Mutating a nanobody against HsaB

The target is HsaB, the reductase subunit of a flavin-dependent monooxygenase from Actinomycetes.

Target sequence: MEPVVQVDEISEATFKSVLSRFCSGVTVITALSGDQPIGFSCQSFSSLSLDPPRVCFFPARTSTSWPRIREVGRFCVNILAHDQADVCRALARSGTDKFAGVDWELSGNGSPRLSGALASIDCELDREVDGGDHTIVIARVTALAEHSEQAPLLFYRSSFERLHGH

Starting nanobody, numbered sequentially: QVQLQESGGGSVQAGGSLKLSCAASGRTFDIYIMGWFRQAPGQDREFVATITKDGRANYADSVKGRFTISRDNAKNTGYLQMNSLKPEDTAVYYCAANLRRRRRSPSKRVYWGQGTQVTVSS

A model of the two together, with the target as the first chain:
């Protein structure tokens, strides 16, 4: 029987360890700033509403990419396939041209749609709500598509994982 | 060397119309998804419209109802019909497209044209 850790004793490490037990897919959020592709890797993604169609994700306030994407206001959520861990790593880095060696095409709203992604969701920014050291981004869905029957890239206990048998 | 060639830009009075064209100049490439972007002086390039290979169009809010994107797949050419032009539409207009090498599965890439100037006078 494990003791419950109280709020005044929660370290960053404990918080991340506990939360990492919640397995997730992995996304990359992409936009064009001028003619330059920008983006960041994001596991904190969810569907939000069917009618009207909305999704959400939670960028850190320290993100250097999200403020630039916010300014564009139009972006693509790319759901990564199991063989795209390197793409996730490239888009998780800060401060450099992260799209070197990353293939992409125009989506319907003019955002980068990453080649090889499992699915894509074209979005427009609806609003952003305070969440503490992260914000809650609510986005309107303007188009979406499935591109592949491949298995997803998974993130579990701070590691990339695959579905069993894949 | 030039992958996409825009044409049809020029000067027009407010309320007027222009039609832009974008053609792939390489014999081995087909336009897959194409779009138009524009850049006004002192501003970043912004999205205007896209059209898929099967003809589905999407528009920036600022141009909906005034601009129409279309394409002729047989001619490997896209078009932007711009009606009810406003001084705020003054910009260099760029064609952008995913090109695909015929009968190959090359990596998909976005190519840009060199731009064509549109000037709308009050």

All structures and binding outcomes here are computer predictions, not measurements.

What does S107P in the binder's CDR3 do?

Prediction: The mutant is expected to be a weaker binder. The serine has no steady target contact, and the proline mutant cannot be placed reliably, so contacts do not explain the loss. The start remains the running best.

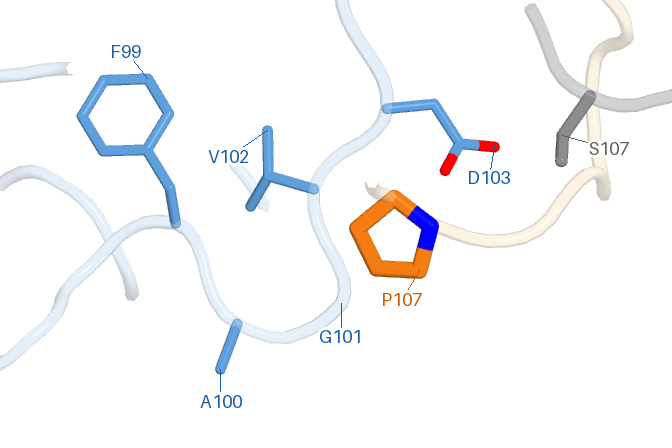
S107P overlaid on the earlier pose near target V102 and D103, with the old side chain gray, the new one orange and target residues blue. Throughout, dashed lines are the polar contacts of just the one model drawn; the text counts only contacts that most of the models share.

How does K53W in CDR2 fare with K108A in CDR3?

Prediction: Predicted affinity is lower, and both are dropped. Neither residue at binder position 53 engages the target steadily. K108 grazes target D103, W104, E105 and S115, whereas alanine rests only on E105. Removing a positive charge beside acidic residues may outweigh the contacts gained elsewhere, though neither mutation is tested alone.

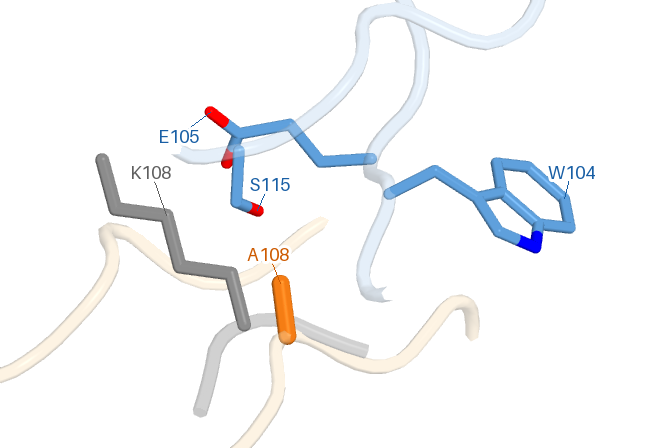
K108A with target W104, E105 and S115.

What follows from L99I and R109K, both in CDR3?

Prediction: The pair is predicted to stabilize the complex and enters the running best. Position 99 has no steady contact before or after, and lysine gives up R109's light touch on target W104. Binder I33 now meets target S107, so the benefit may be indirect.

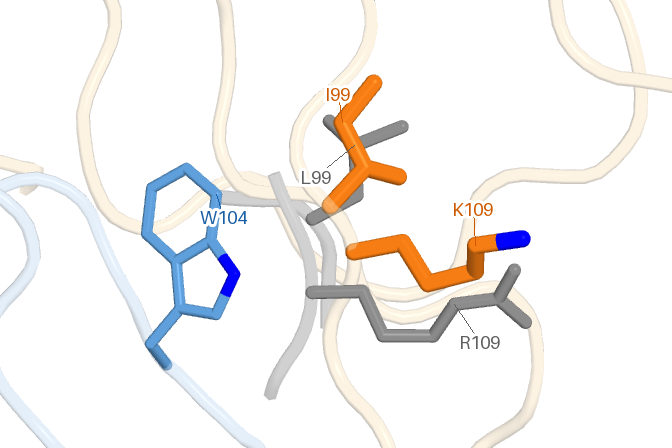
R109K and L99I with target W104.

What if N58D in CDR2 accompanies P106F in CDR3?

Prediction: This mutant is predicted to bind more weakly and is set aside. Aspartate keeps the asparagine's contact with target G108 and adds a salt bridge to target R74, while binder position 106 stays unengaged. Binder R100, however, comes near target R113, and their repulsion may offset the new bridge.

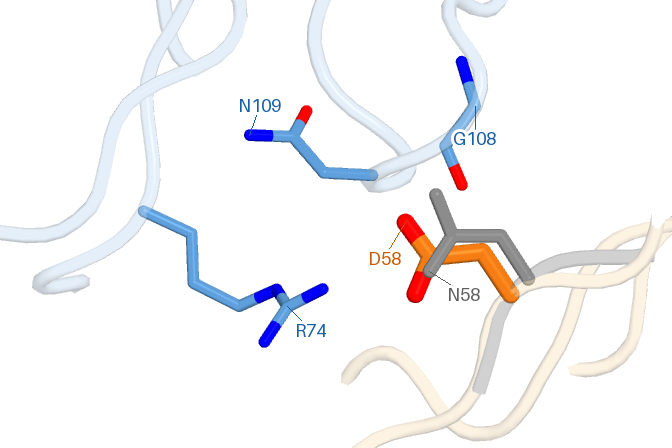
N58D with target R74, G108 and N109.

How do I33Y in CDR1 and N58G in CDR2 affect binding?

Prediction: Predicted affinity is far lower, so neither is kept. I33 lies against target L106 and S107, and N58 against target G108, but the mutant finds no convincing placement. Tyrosine may crowd its site, or glycine may loosen CDR2.

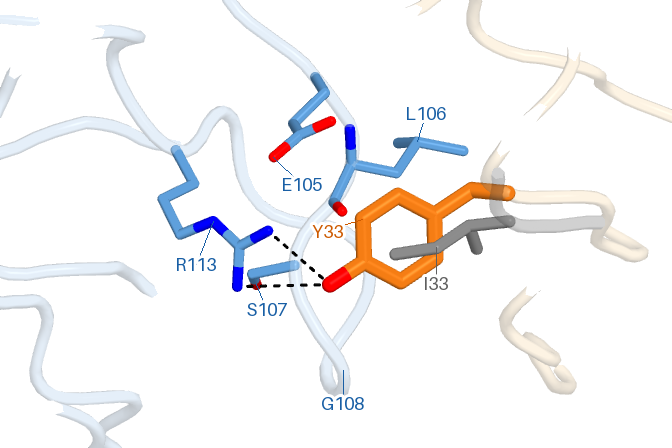
I33Y with target L106, S107 and G108.

What about N98Y with V110I in CDR3?

Prediction: They are predicted to destabilize the complex greatly and are discarded. N98 sits against target E105, and V110 against target W104 and L106; the mutant's binding arrangement is uncertain. Larger side chains may not fit along this target strand.

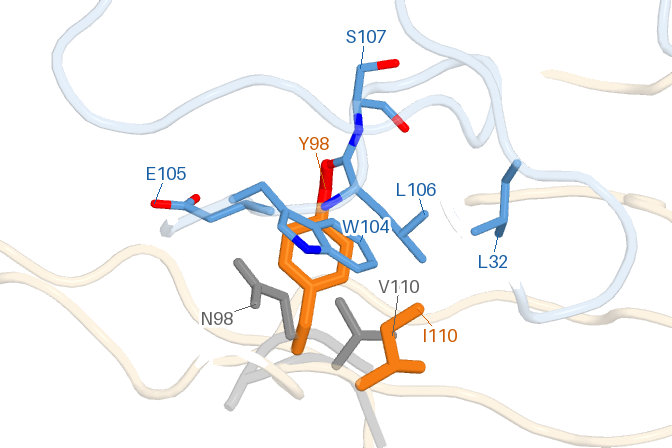
V110I and N98Y with target W104, E105 and L106.

What does N98M do alone?

Prediction: A much weaker binder is expected, and asparagine stays. N98 contacts target E105, while the methionine mutant has no dependable pose. This isolates position 98 and suggests that its short, polar amide suits the strand better than a longer hydrophobic chain.

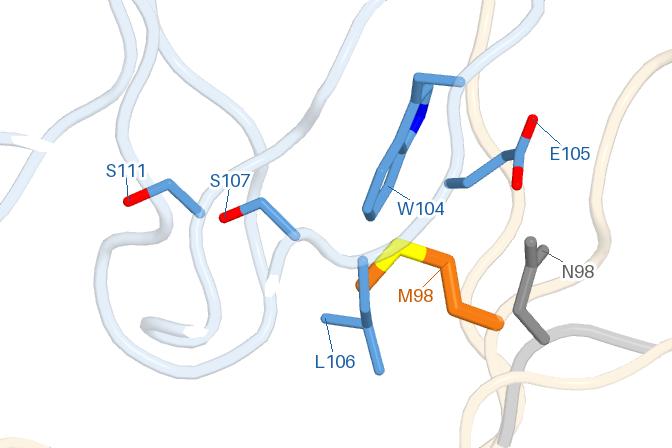
N98M overlaid on the earlier pose near target W104, E105 and L106.

How does the complex respond to N58Y in CDR2?

Prediction: The mutant is predicted to bind more tightly and becomes the running best. Where asparagine reaches only target G108, tyrosine lies against target R74, N109 and E124 and hydrogen-bonds to E124. Its broad ring and hydroxyl probably more than repay the lost contact between binder W112 and target D35.

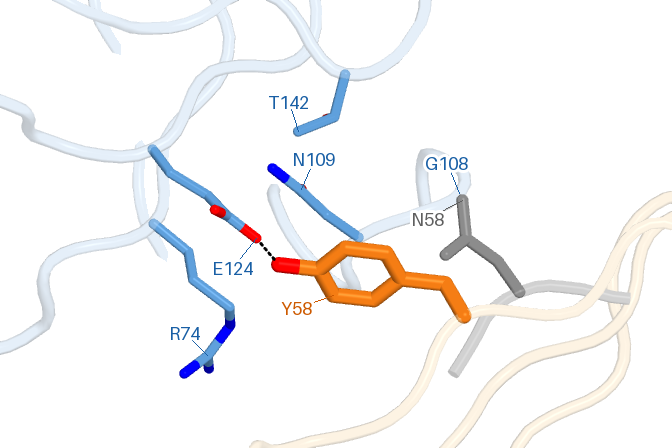
N58Y with target R74, G108, N109, E124 and T142.

What happens with R56G in CDR2 and N98D in CDR3?

Prediction: Predicted affinity falls sharply, and the running best stands. Position 56 has no steady contact either way. In the running best, N98 touches target E105 and L106 and hydrogen-bonds to the L106 backbone. Aspartate keeps the packing but loses that bond and puts a negative charge beside E105. Trading a hydrogen-bond donor for repulsion is a plausible cause, though R56G may contribute.

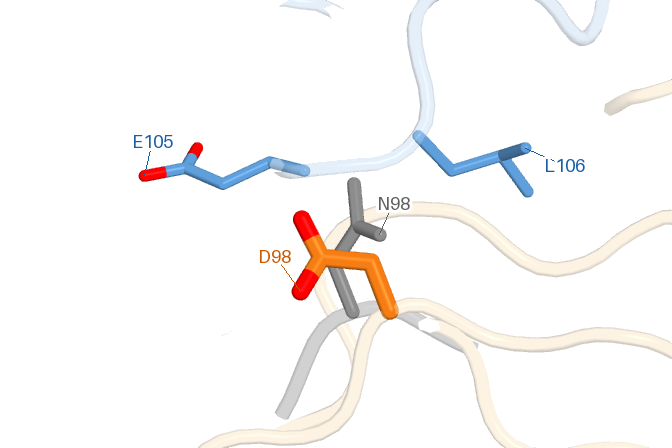
N98D with target E105 and L106.

What is the effect of T50H in CDR2?

Prediction: It is predicted to destabilize the complex severely and is not retained. Threonine nestles against target G108 and hydrogen-bonds to its backbone. With histidine, no reliable pose emerges, perhaps because the ring is too bulky for so close an approach to the target loop.

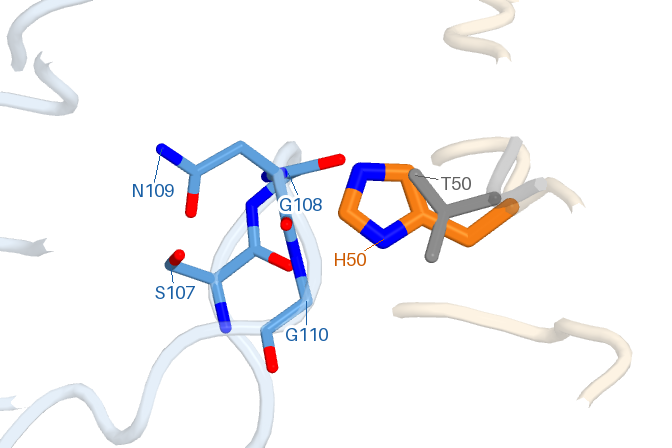
T50H overlaid on the earlier pose near target S107, G108, N109 and G110.

How do T50S and Y58V fare together in CDR2?

Prediction: The mutant is predicted to bind much more weakly, so T50 and Y58 stay. Serine preserves the hydrogen bond to target G108 but, lacking threonine's methyl group, loses the packing. Valine merely brushes G108, forfeiting tyrosine's contacts with target R74, N109 and E124. Both losses probably matter, despite added contact between binder F37 and target G110.

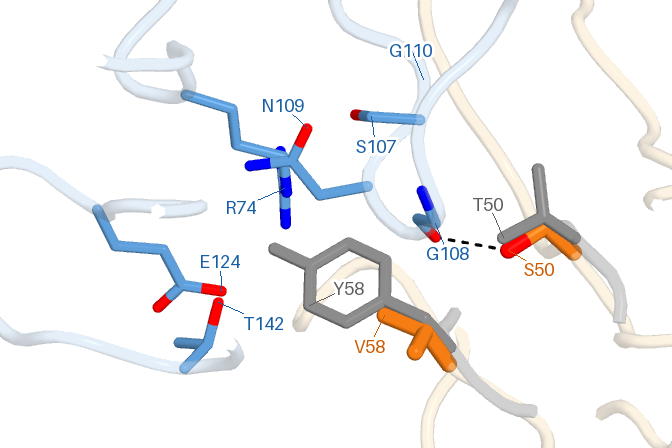
Y58V and T50S with target R74, G108, N109 and E124.

What if R56V in CDR2 is combined with S107P in CDR3?

Prediction: Predicted affinity is higher, and both are carried forward. Valine, like the arginine before it, has no steady target partner. Proline, unlike serine, rests on target E105, and its backbone hydrogen-bonds to target S115. A like-charge approach between binder K108 and target R113 also disappears. Proline may hold CDR3 in a useful shape here, but S107P alone lowers the starting design's predicted affinity, so any benefit seems to depend on R56V or the mutations already kept.

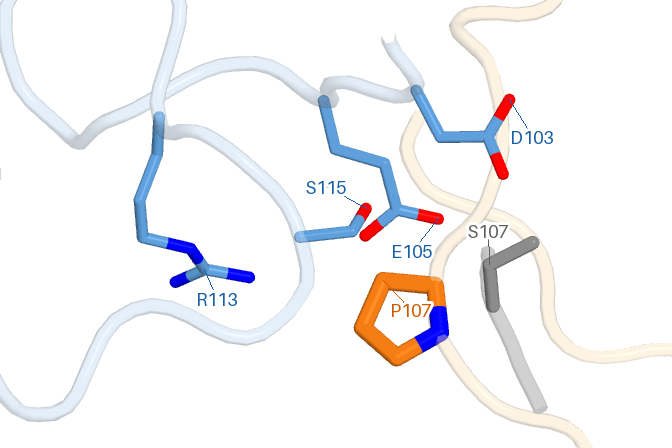
S107P with target D103, E105, R113 and S115.

What do Y32E and I33L do in CDR1?

Prediction: This mutant is expected to be a stronger binder and takes over as the running best. Y32 has no steady contact, whereas glutamate forms a salt bridge with target R113, albeit near the like-charged target E105. Leucine exchanges isoleucine's contact with target S107 for target L106 and G108, and binder D44 gains contact with target G34. Charge pairing, a better hydrophobic fit or both could be responsible.

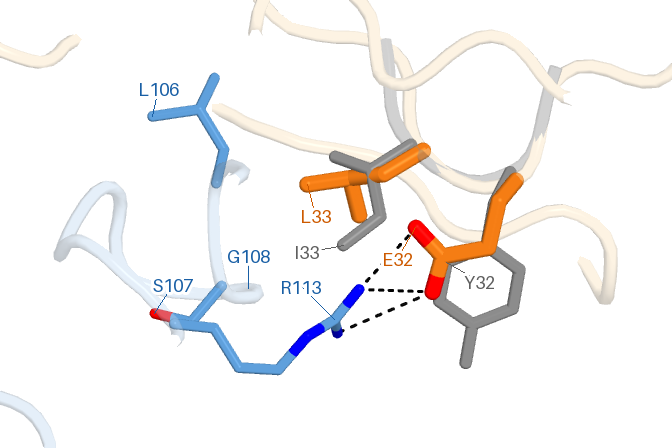
I33L and Y32E with target L106, S107, G108 and R113.

How does V110Y in CDR3 compare?

Prediction: It is predicted to bind more weakly, and valine stays. Valine spans target W104, E105 and L106, while tyrosine holds only W104. Binder K108 also loses target E105, and binder Y58 shifts its packing from target G108 to E124. The large ring may nudge the nanobody away from the strand.

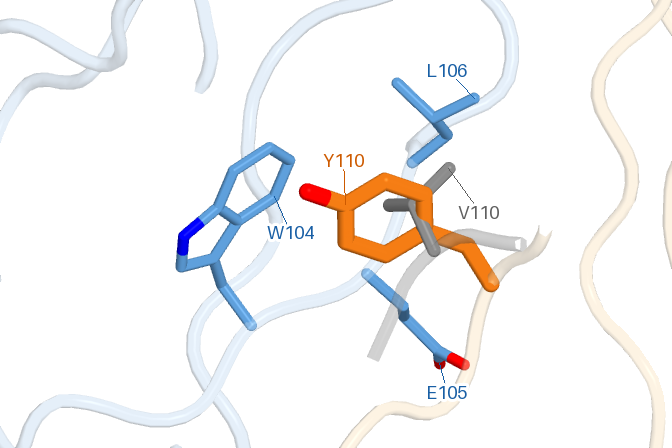
V110Y with target W104, E105 and L106.

What results from L33G in CDR1 with N98V in CDR3?

Prediction: Predicted affinity is much lower, and neither is adopted. L33 contacts target L106 and G108, and N98 contacts target E105 and bonds to the L106 backbone; the mutant cannot be positioned with confidence. Glycine removes a packing side chain and valine's side chain cannot hydrogen-bond, so either could be at fault.

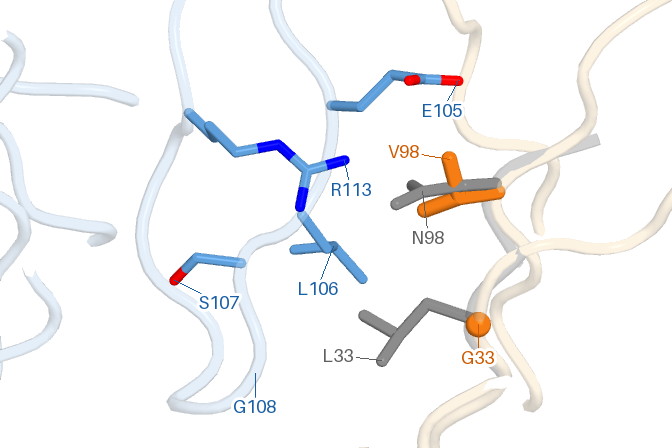
N98V and L33G overlaid on the earlier pose near target E105, L106 and G108.

The overall best carries Y32E, I33L, R56V, N58Y, L99I, S107P and R109K. It is predicted to bind far more tightly than the start, with a confidently modelled interface.

Final sequence: QVQLQESGGGSVQAGGSLKLSCAASGRTFDIELMGWFRQAPGQDREFVATITKDGVAYYADSVKGRFTISRDNAKNTGYLQMNSLKPEDTAVYYCAANIRRRRRSPPKKVYWGQGTQVTVSS

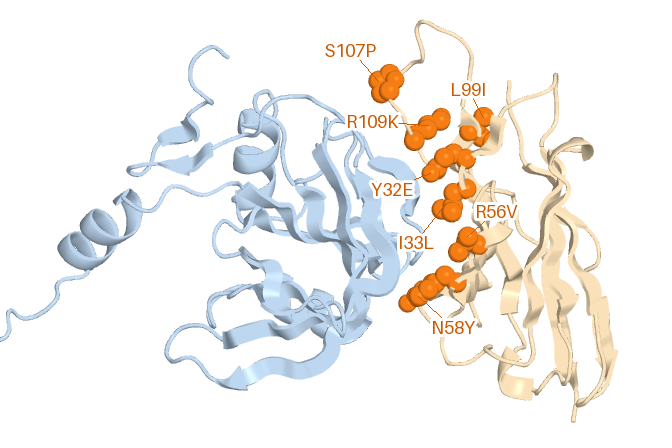
The final complex, with the target pale blue, the binder pale orange and side chains that differ from the start as orange spheres.

The predictions favor a binder that fits closely along the target's W104 to S107 strand and the following G108 and N109 loop. On the binder, this means asparagine at 98 and threonine at 50 to hydrogen-bond to the target backbone, with modest aliphatic side chains, valine at 110 and leucine at 33, against target L106. Tyrosine at 58, the one gain traced to a single mutation, extends the interface to target R74, E124 and T142. Binder framework residues F37, R45 and F47 supply the surrounding packing.

Glutamate at binder position 32, facing target R113, and proline at 107, which ends up against target D103, are favored only as parts of combinations. The predictions argue against bulky rings at binder positions 50 and 110, shrinking position 58 and replacing N98. Less certainly, because other mutations accompany them, they also disfavor tyrosine or glycine at 33 and the loss of the lysine at 108.